We begin with a 79-residue minibinder that lays its first helix along the helices of its target, a bacterial DUF2203 family protein. Every structure and binding effect described here is computed, and none has been measured.

The starting design: SKEERIRALRTLIKIIAALLIVQAGPGVPAEAFNFPIDEDGNQLYPVDFTPEEEARPEVQRLQAALEKARKELREVRAQ

The target: MKARYFTLEEAQATLPQVKKLMEQVQSARREILRLRPDALPAIEQAALNGGNKLLGELAVHVMRLEEGVRGIMALGAVIKDIDAGLVDFIGLRNGREIFLCWQYGEEAIGYWHELNAGFAGRRPLDEYIQ

Backbone model:
Amino acid sequence: MKARYFTLEEAQATLPQVKKLMEQVQSARREILRLRPDALPAIEQAALNGGNKLLGELAVHVMRLEEGVRGIMALGAVIKDIDAGLVDFIGLRNGREIFLCWQYGEEAIGYWHELNAGFAGRRPLDEYIQ
Amino acid sequence: SKEERIRALRTLIKIIAALLIVQAGPGVPAEAFNFPIDEDGNQLYPVDFTPEEEARPEVQRLQAALEKARKELREVRAQ
Repeated sequence: MKARYFTLEEAQATLPQVKKLMEQVQSARREILRLRPDALPAIEQAALNGGNKLLGELAVHVMRLEEGVRGIMALGAVIKDIDAGLVDFIGLRNGREIFLCWQYGEEAIGYWHELNAGFAGRRPLDEYIQ
Repeated sequence: SKEERIRALRTLIKIIAALLIVQAGPGVPAEAFNFPIDEDGNQLYPVDFTPEEEARPEVQRLQAALEKARKELREVRAQ
């Protein structure tokens, strides 16, 4: 199988779509978390009662979470952490695979790291571009 | 109808699965957030919880609700 490789320019051009989808993911995640305390009692009683508005609301948020995650993956990005909103784009540096690293909330892709370094080991793009 | 009940149970199973993993840390793969389930409601990408996580009352209640929904789905499909 061939990996989808991004140049920095391609990753930056894709990022607006990833940002929109990640906002959808984070928004849906927040709504599911907000409803969770009331959801558990409702779920435990759901088979006995029809027309549970809370579960209907949750279903919408779950669908939106799925759509957001699926959308990011379809763009060729690698989601590393849903909670933190970490997304990597596979790129090449001197013929070696690396990650162009973005976290939800950052304005642009500003960092990279080697495959084994992870988010904690990411370096500013100055070191990549040279 | 049988078909409507199956659909409702499958939706319930996905909701419970989402509630179990929405606060999961960095160890949960992105594929788990597609909540793929088979015909009997079993997750195709099950999430393993640590013993500490499984000891939490909310996790235990959600896991119990999940198993109850799966059992009911299997019973409805067998009719």

The binder's first helix supplies a hydrophobic stripe running from Leu12 to Val22. Its Ala30, Phe33 and Phe35 cover a neighbouring patch, while its fourth helix reaches the target's Leu40 and Glu44. Each round edits the best binder so far, the parent. Edited residues are always the binder's, and the partners they touch are always the target's.

Round one is V22F, at a valine that rests against Arg29, Ile32 and Leu33. The edit is predicted to be advantageous and gives us a new parent. Phe22 keeps those partners, reaches Leu65 and adds a backbone hydrogen bond to Arg36. The ring probably fills hydrophobic space that valine leaves empty.

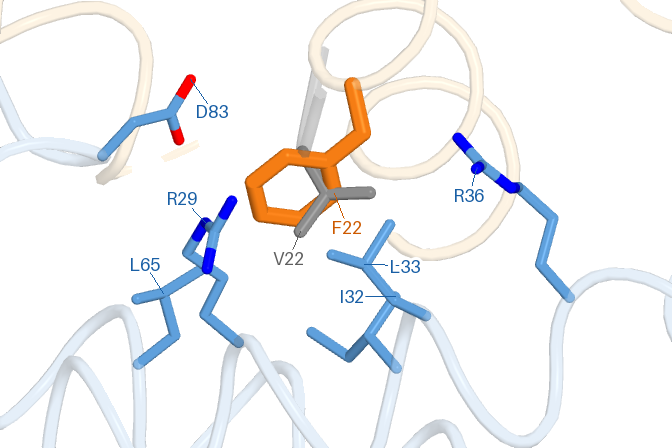
V22F among target Arg29, Ile32, Leu33 and Leu65, with the old side chain gray, the new one orange and target residues blue. These views use one predicted model apiece and draw its polar contacts as dashes; the text counts only contacts that most of the models share.

Round two, F33E/F35D, replaces two rings, the first lying on Val69 and Ile82, the second on Val62, Leu65 and Glu66. This is expected to hurt. The binder shifts, Glu33 finds no lasting partner, and Asp35 meets Met73 instead. A largely hydrophobic patch presumably offers carboxylates little in return for shedding water.

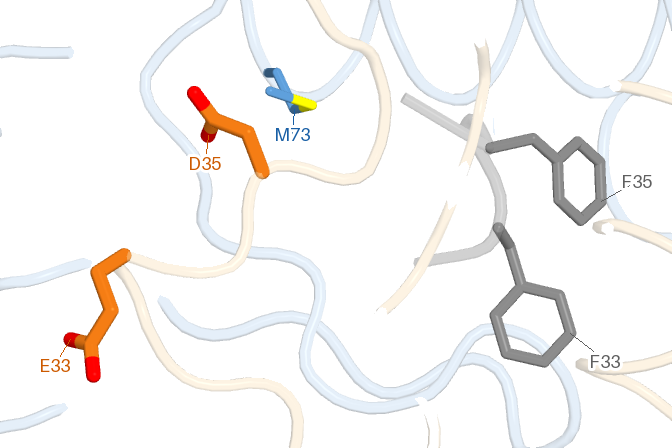
F33E/F35D near target Met73, with the old binder overlaid on the new pose.

In round three, Q23D/A30L, the glutamine grazes Arg36 and the alanine sits on Ile79. The pair is predicted to be damaging. Yet Asp23 forms a salt bridge with Arg36 and Leu30 adds Met73, so the contacts do not explain the loss.

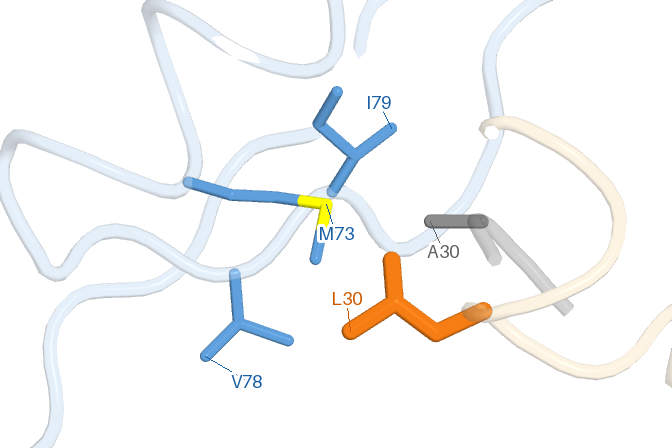
A30L beside target Met73, Val78 and Ile79.

Round four brings I15E/F33Y. Ile15 lies against Leu58 and Ala59, and Phe33 against Val69 and Ile82. Together the edits are expected to help, and both carry forward. Glu15 keeps its neighbours, adds Leu55 and hydrogen-bonds to the Ala59 backbone, while Tyr33 preserves the ring's contacts. The new bond may contribute, though this round cannot separate the edits.

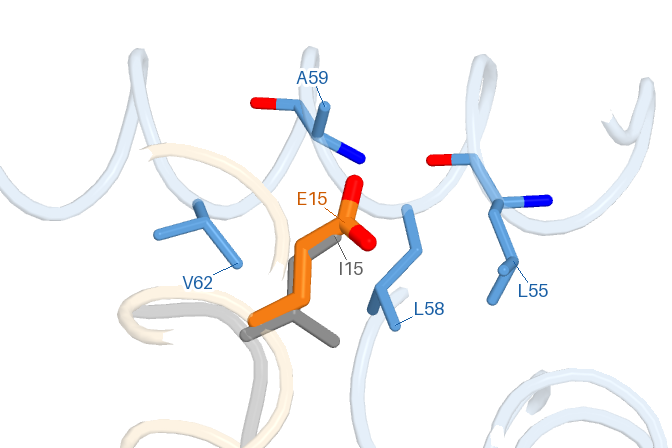
I15E beside target Leu55, Leu58 and Ala59.

Round five, R5K/F22Y, changes an arginine with no stable partner and the ring nestled among Arg29, Ile32, Leu33 and Leu65. It is predicted to be severely damaging. Tyr22 touches the same residues and Lys5 stays free, so the cost may lie in burying a hydroxyl.

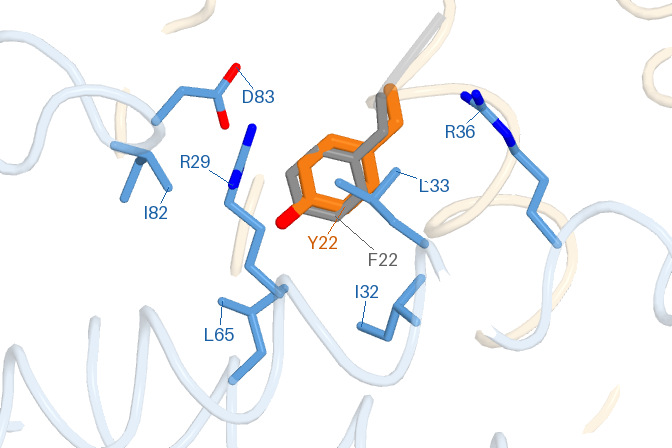
F22Y among target Arg29, Ile32, Leu33 and Leu65.

Next is Q23M/R61W. Gln23 skims Arg36, while Arg61, on the fourth helix, leans on Leu40 and forms a salt bridge with Glu44. We expect this to hurt badly. No reliable bound arrangement emerges, so we can only suspect that removing the charge opposite Glu44 is part of the trouble.

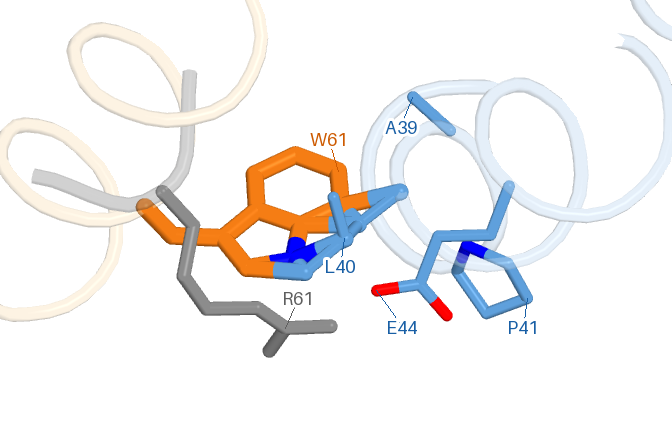
R61W with target Leu40 and Glu44.

Round seven is L19M/N34T. Leu19 contacts Arg36 and Leu58, and Asn34 only brushes Glu66, Val69, Arg70 and Met73. The combination is predicted to be advantageous and becomes the parent. Met19 adds Ala39 and a backbone hydrogen bond to Arg36, and Thr34 settles against Val69 and Arg70. The flexible methionine, the branched threonine or both may give a closer fit.

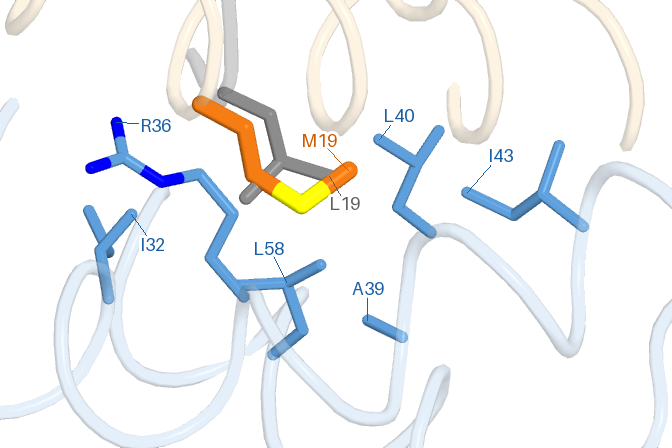
L19M among target Arg36, Ala39 and Leu58.

Round eight, K68Y/E72K, moves along the fourth helix, where Lys68 grazes Glu44 and Leu48, and Glu72 rests on Leu48. It is predicted to be tolerated, with no gain, so the parent stays. Tyr68 just reaches Ala46 and Lys72 holds nothing steadily, suggesting that this edge contributes little.

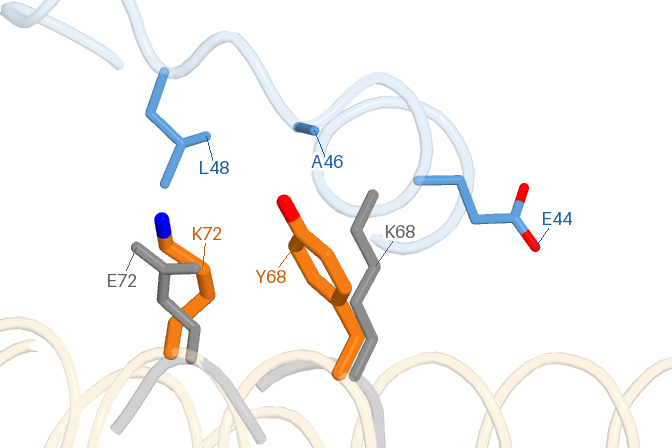
K68Y/E72K near target Glu44, Ala46 and Leu48.

In round nine, Y33L/E72D, the tyrosine covers Val69 and Ile82 and the glutamate meets Leu48. These edits are expected to hurt. Both replacements keep their partners, but the binder's Ala30 loses Ile79. Leucine may fill the patch less well than a broad ring does.

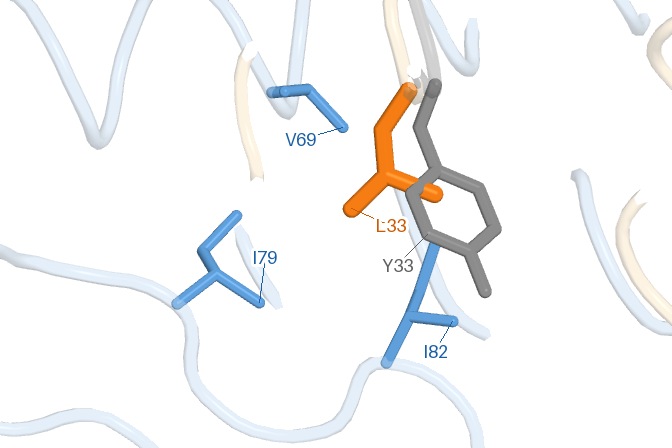
Y33L beside target Val69, Ile79 and Ile82.

Round ten, A18V/Y33V, alters the same tyrosine and an alanine facing Val62. Here the prediction is severely damaging. Val18 adds Ile32, and Val33 still reaches Val69 and Ile82. Crowding at position 18 and losing the ring at 33 are both plausible causes.

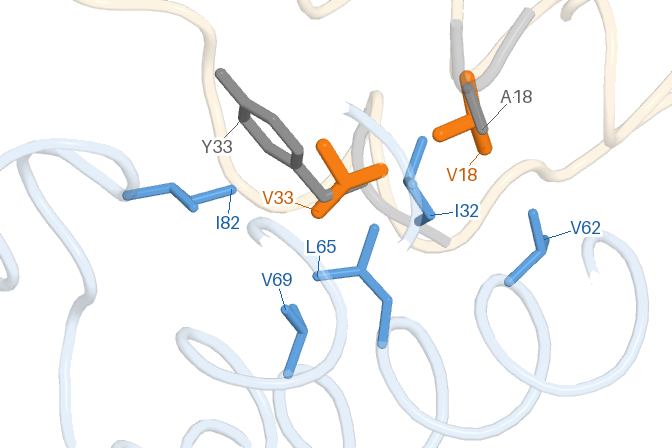
A18V/Y33V with target Ile32, Val62, Val69 and Ile82.

Then comes R5V/E58Q. In this parent, Arg5 hydrogen-bonds to the Leu48 backbone and Glu58 forms a salt bridge with Arg36. The pair is predicted to be tolerated, leaving the parent in place. Both interactions disappear, with Gln58 only brushing Arg36 and Leu40. Perhaps water satisfies these polar groups about equally well.

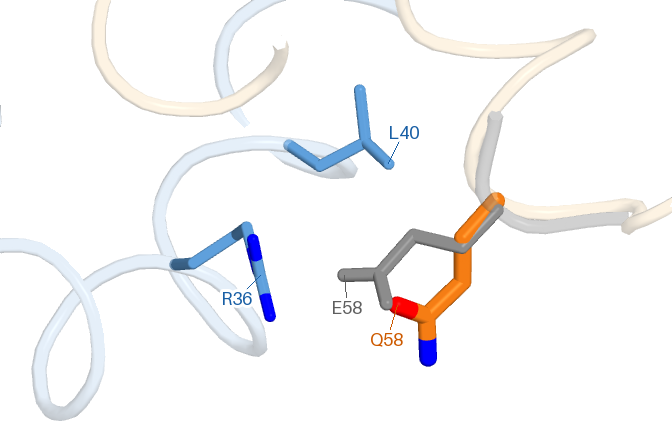
E58Q near target Arg36 and Leu40.

Round twelve, K14M/E31I, involves light contacts: Lys14 with Val62 and Glu66, and Glu31 with Met73. It is expected neither to help nor to hurt, and is not kept. Ile31 settles on Met73 and the binder's Thr34 hydrogen-bonds to Arg70, but its Tyr33 loses Val69 and its Phe35 loses Glu66. Gains and losses may cancel.

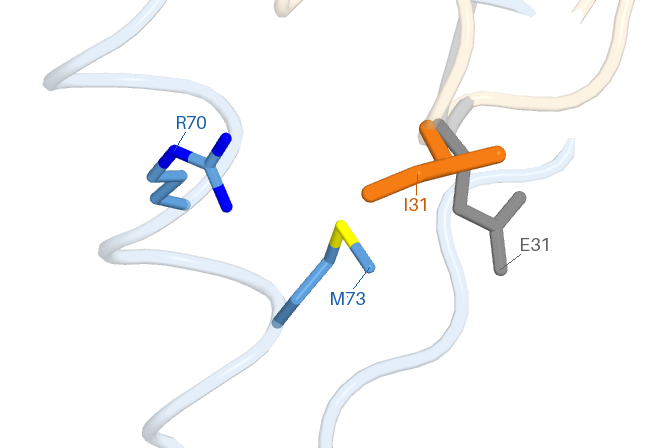
E31I near target Arg70 and Met73.

Round thirteen is E15A/R61K. Glu15 lies on Leu58 and bonds to the Ala59 backbone, while Arg61 spans Leu40 and Glu44. The change is predicted to be damaging. Ala15 retains only Leu58, and Lys61 only Leu40. Either lost polar link could matter, and lysine's charge evidently does not guarantee the salt bridge.

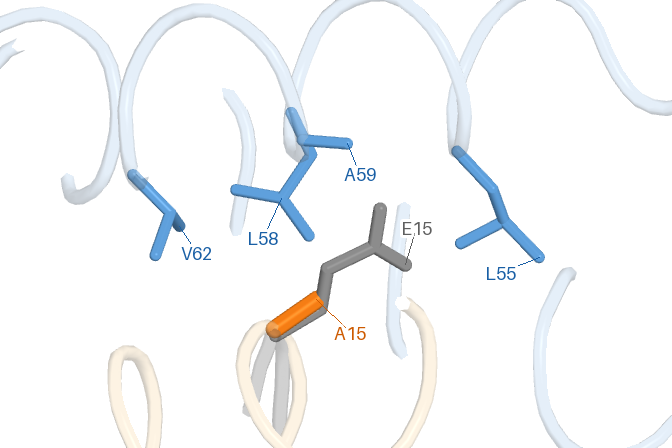
E15A beside target Leu58 and Ala59.

Round fourteen, E15D, shortens that same glutamate on Leu58 and Ala59. This is predicted to be tolerated, and the parent keeps Glu15. Asp15 holds both neighbours and adds Val62 without the backbone hydrogen bond, which suggests that the bond itself is dispensable.

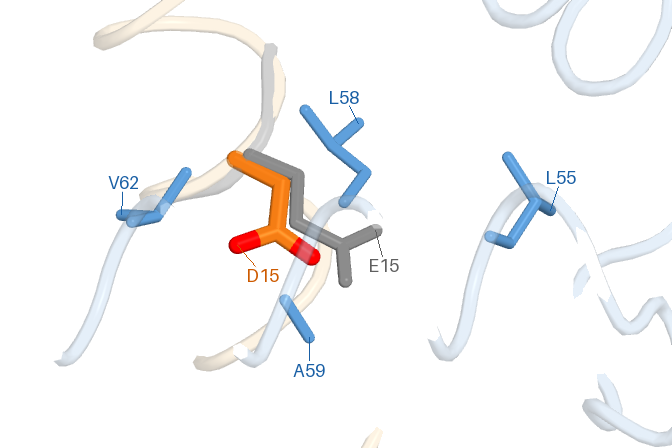
E15D beside target Leu58, Ala59 and Val62.

In round fifteen, F22H/E31I, Phe22 occupies its pocket as far as Leu65, and Glu31 skims Met73. We expect the pair to hurt. His22 loses Leu65, Ile31 makes only light contact, and the binder's Met19 loses its bond to Arg36. Since E31I appeared in a tolerated pair, the smaller, more polar histidine is the likelier cause.

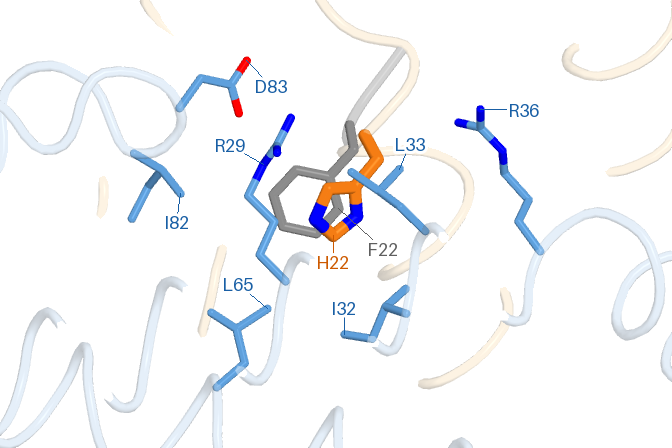
F22H among target Arg29, Ile32, Leu33 and Leu65.

Round sixteen, E15F/A69W, replaces the glutamate on Leu58 and Ala59 and an alanine grazing Leu48. It is predicted to be strongly damaging. Phe15 trades Leu58 for Leu55 and lacks the hydrogen bond, while Trp69 finds no lasting partner. The binder's Ala18, Met19 and Tyr33 also lose interactions, so the added bulk may disturb how it sits.

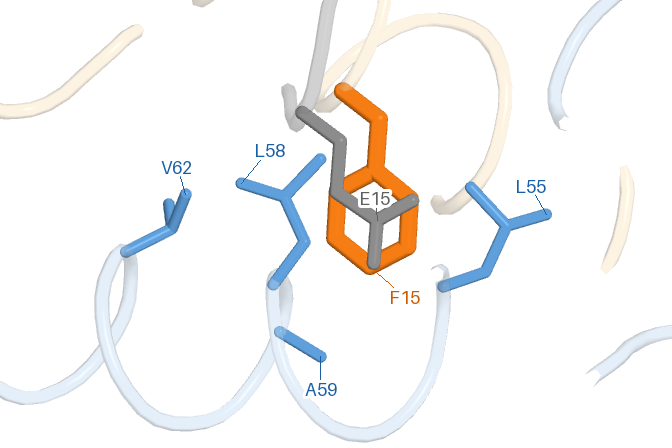
E15F beside target Leu55, Leu58 and Ala59.

Round seventeen, F22Y/Y33I, changes the ring between Ile32 and Leu65 and the ring on Val69 and Ile82. This is expected to hurt greatly. Tyr22 loses Leu65, Ile33 exchanges Val69 for Leu65, and the binder's Met19 loosens its hold. Both variants carrying Tyr22 fare badly, which casts suspicion on the hydroxyl, though neither isolates it.

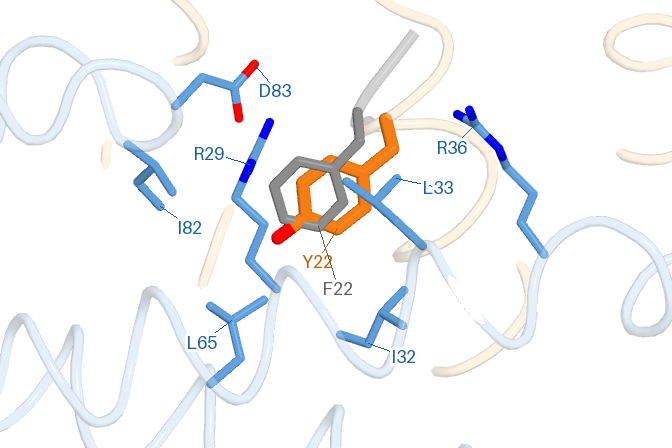
F22Y with target Ile32, Leu33, Leu65 and Ile82.

In round eighteen, I16K/L62V, the isoleucine presses on Ile43 and the leucine on Leu40. The result is predicted to be severely damaging. Both replacements scarcely reach those partners, and the binder's Leu12 also leaves Ile43. Adding a charge and shortening a side chain probably open this hydrophobic seam.

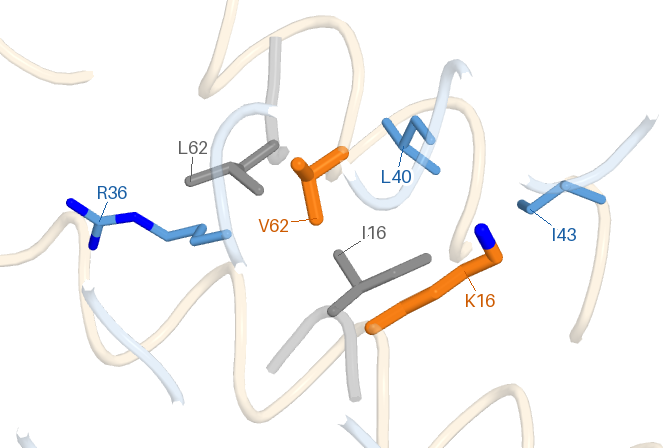
I16K/L62V near target Arg36, Leu40 and Ile43.

Round nineteen is K14H, at a lysine lightly touching Val62 and Glu66. It is expected to hurt. His14 has the same faint contacts, so they offer no clear explanation. Lost charge alone seems insufficient, since methionine here was part of a tolerated pair.

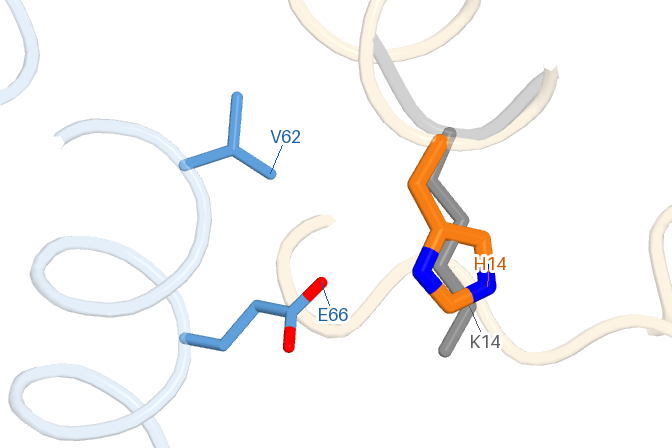
K14H near target Val62 and Glu66.

The best design is therefore the parent from round seven, carrying I15E/L19M/V22F/F33Y/N34T. It is predicted to bind far better than the start, with a confidently modelled interface.

Its sequence: SKEERIRALRTLIKEIAAMLIFQAGPGVPAEAYTFPIDEDGNQLYPVDFTPEEEARPEVQRLQAALEKARKELREVRAQ

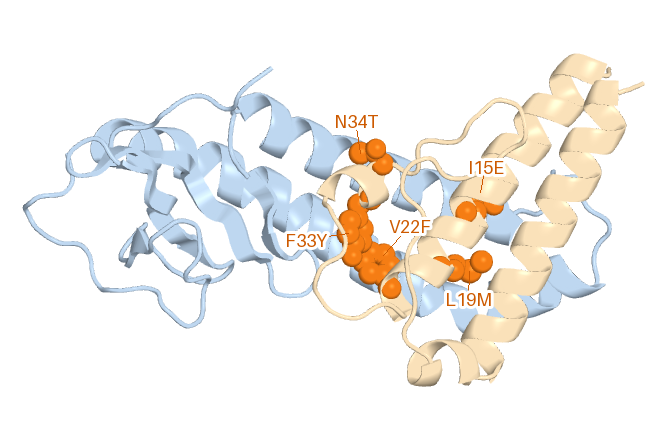
The final complex, with the target pale blue, the binder pale orange and side chains that differ from the start as orange spheres.

So what does this target want? On the binder's first helix, the predictions favor phenylalanine at 22, reaching from Ile32 and Leu33 to Leu65, the one gain traced to a single edit. Around it they favor hydrophobic Leu12 and Ile16 against Ile43, a small Ala18, Met19 beside Arg36, and either acidic residue at 15.

Further along the binder, they favor an aromatic ring at 33 over Val69 and Ile82, followed by Thr34 and a hydrophobic Phe35. On the fourth helix, they favor Arg61 paired with Glu44 and Leu62 against Leu40. Binder positions 5, 31, 58, 68 and 72 appear more forgiving.

Most of the warnings come from paired edits, but the predictions argue against polar rings at 22, charges at 16, 33 or 35, aliphatic replacements at 33, extra bulk at 15 or 18, and histidine at 14.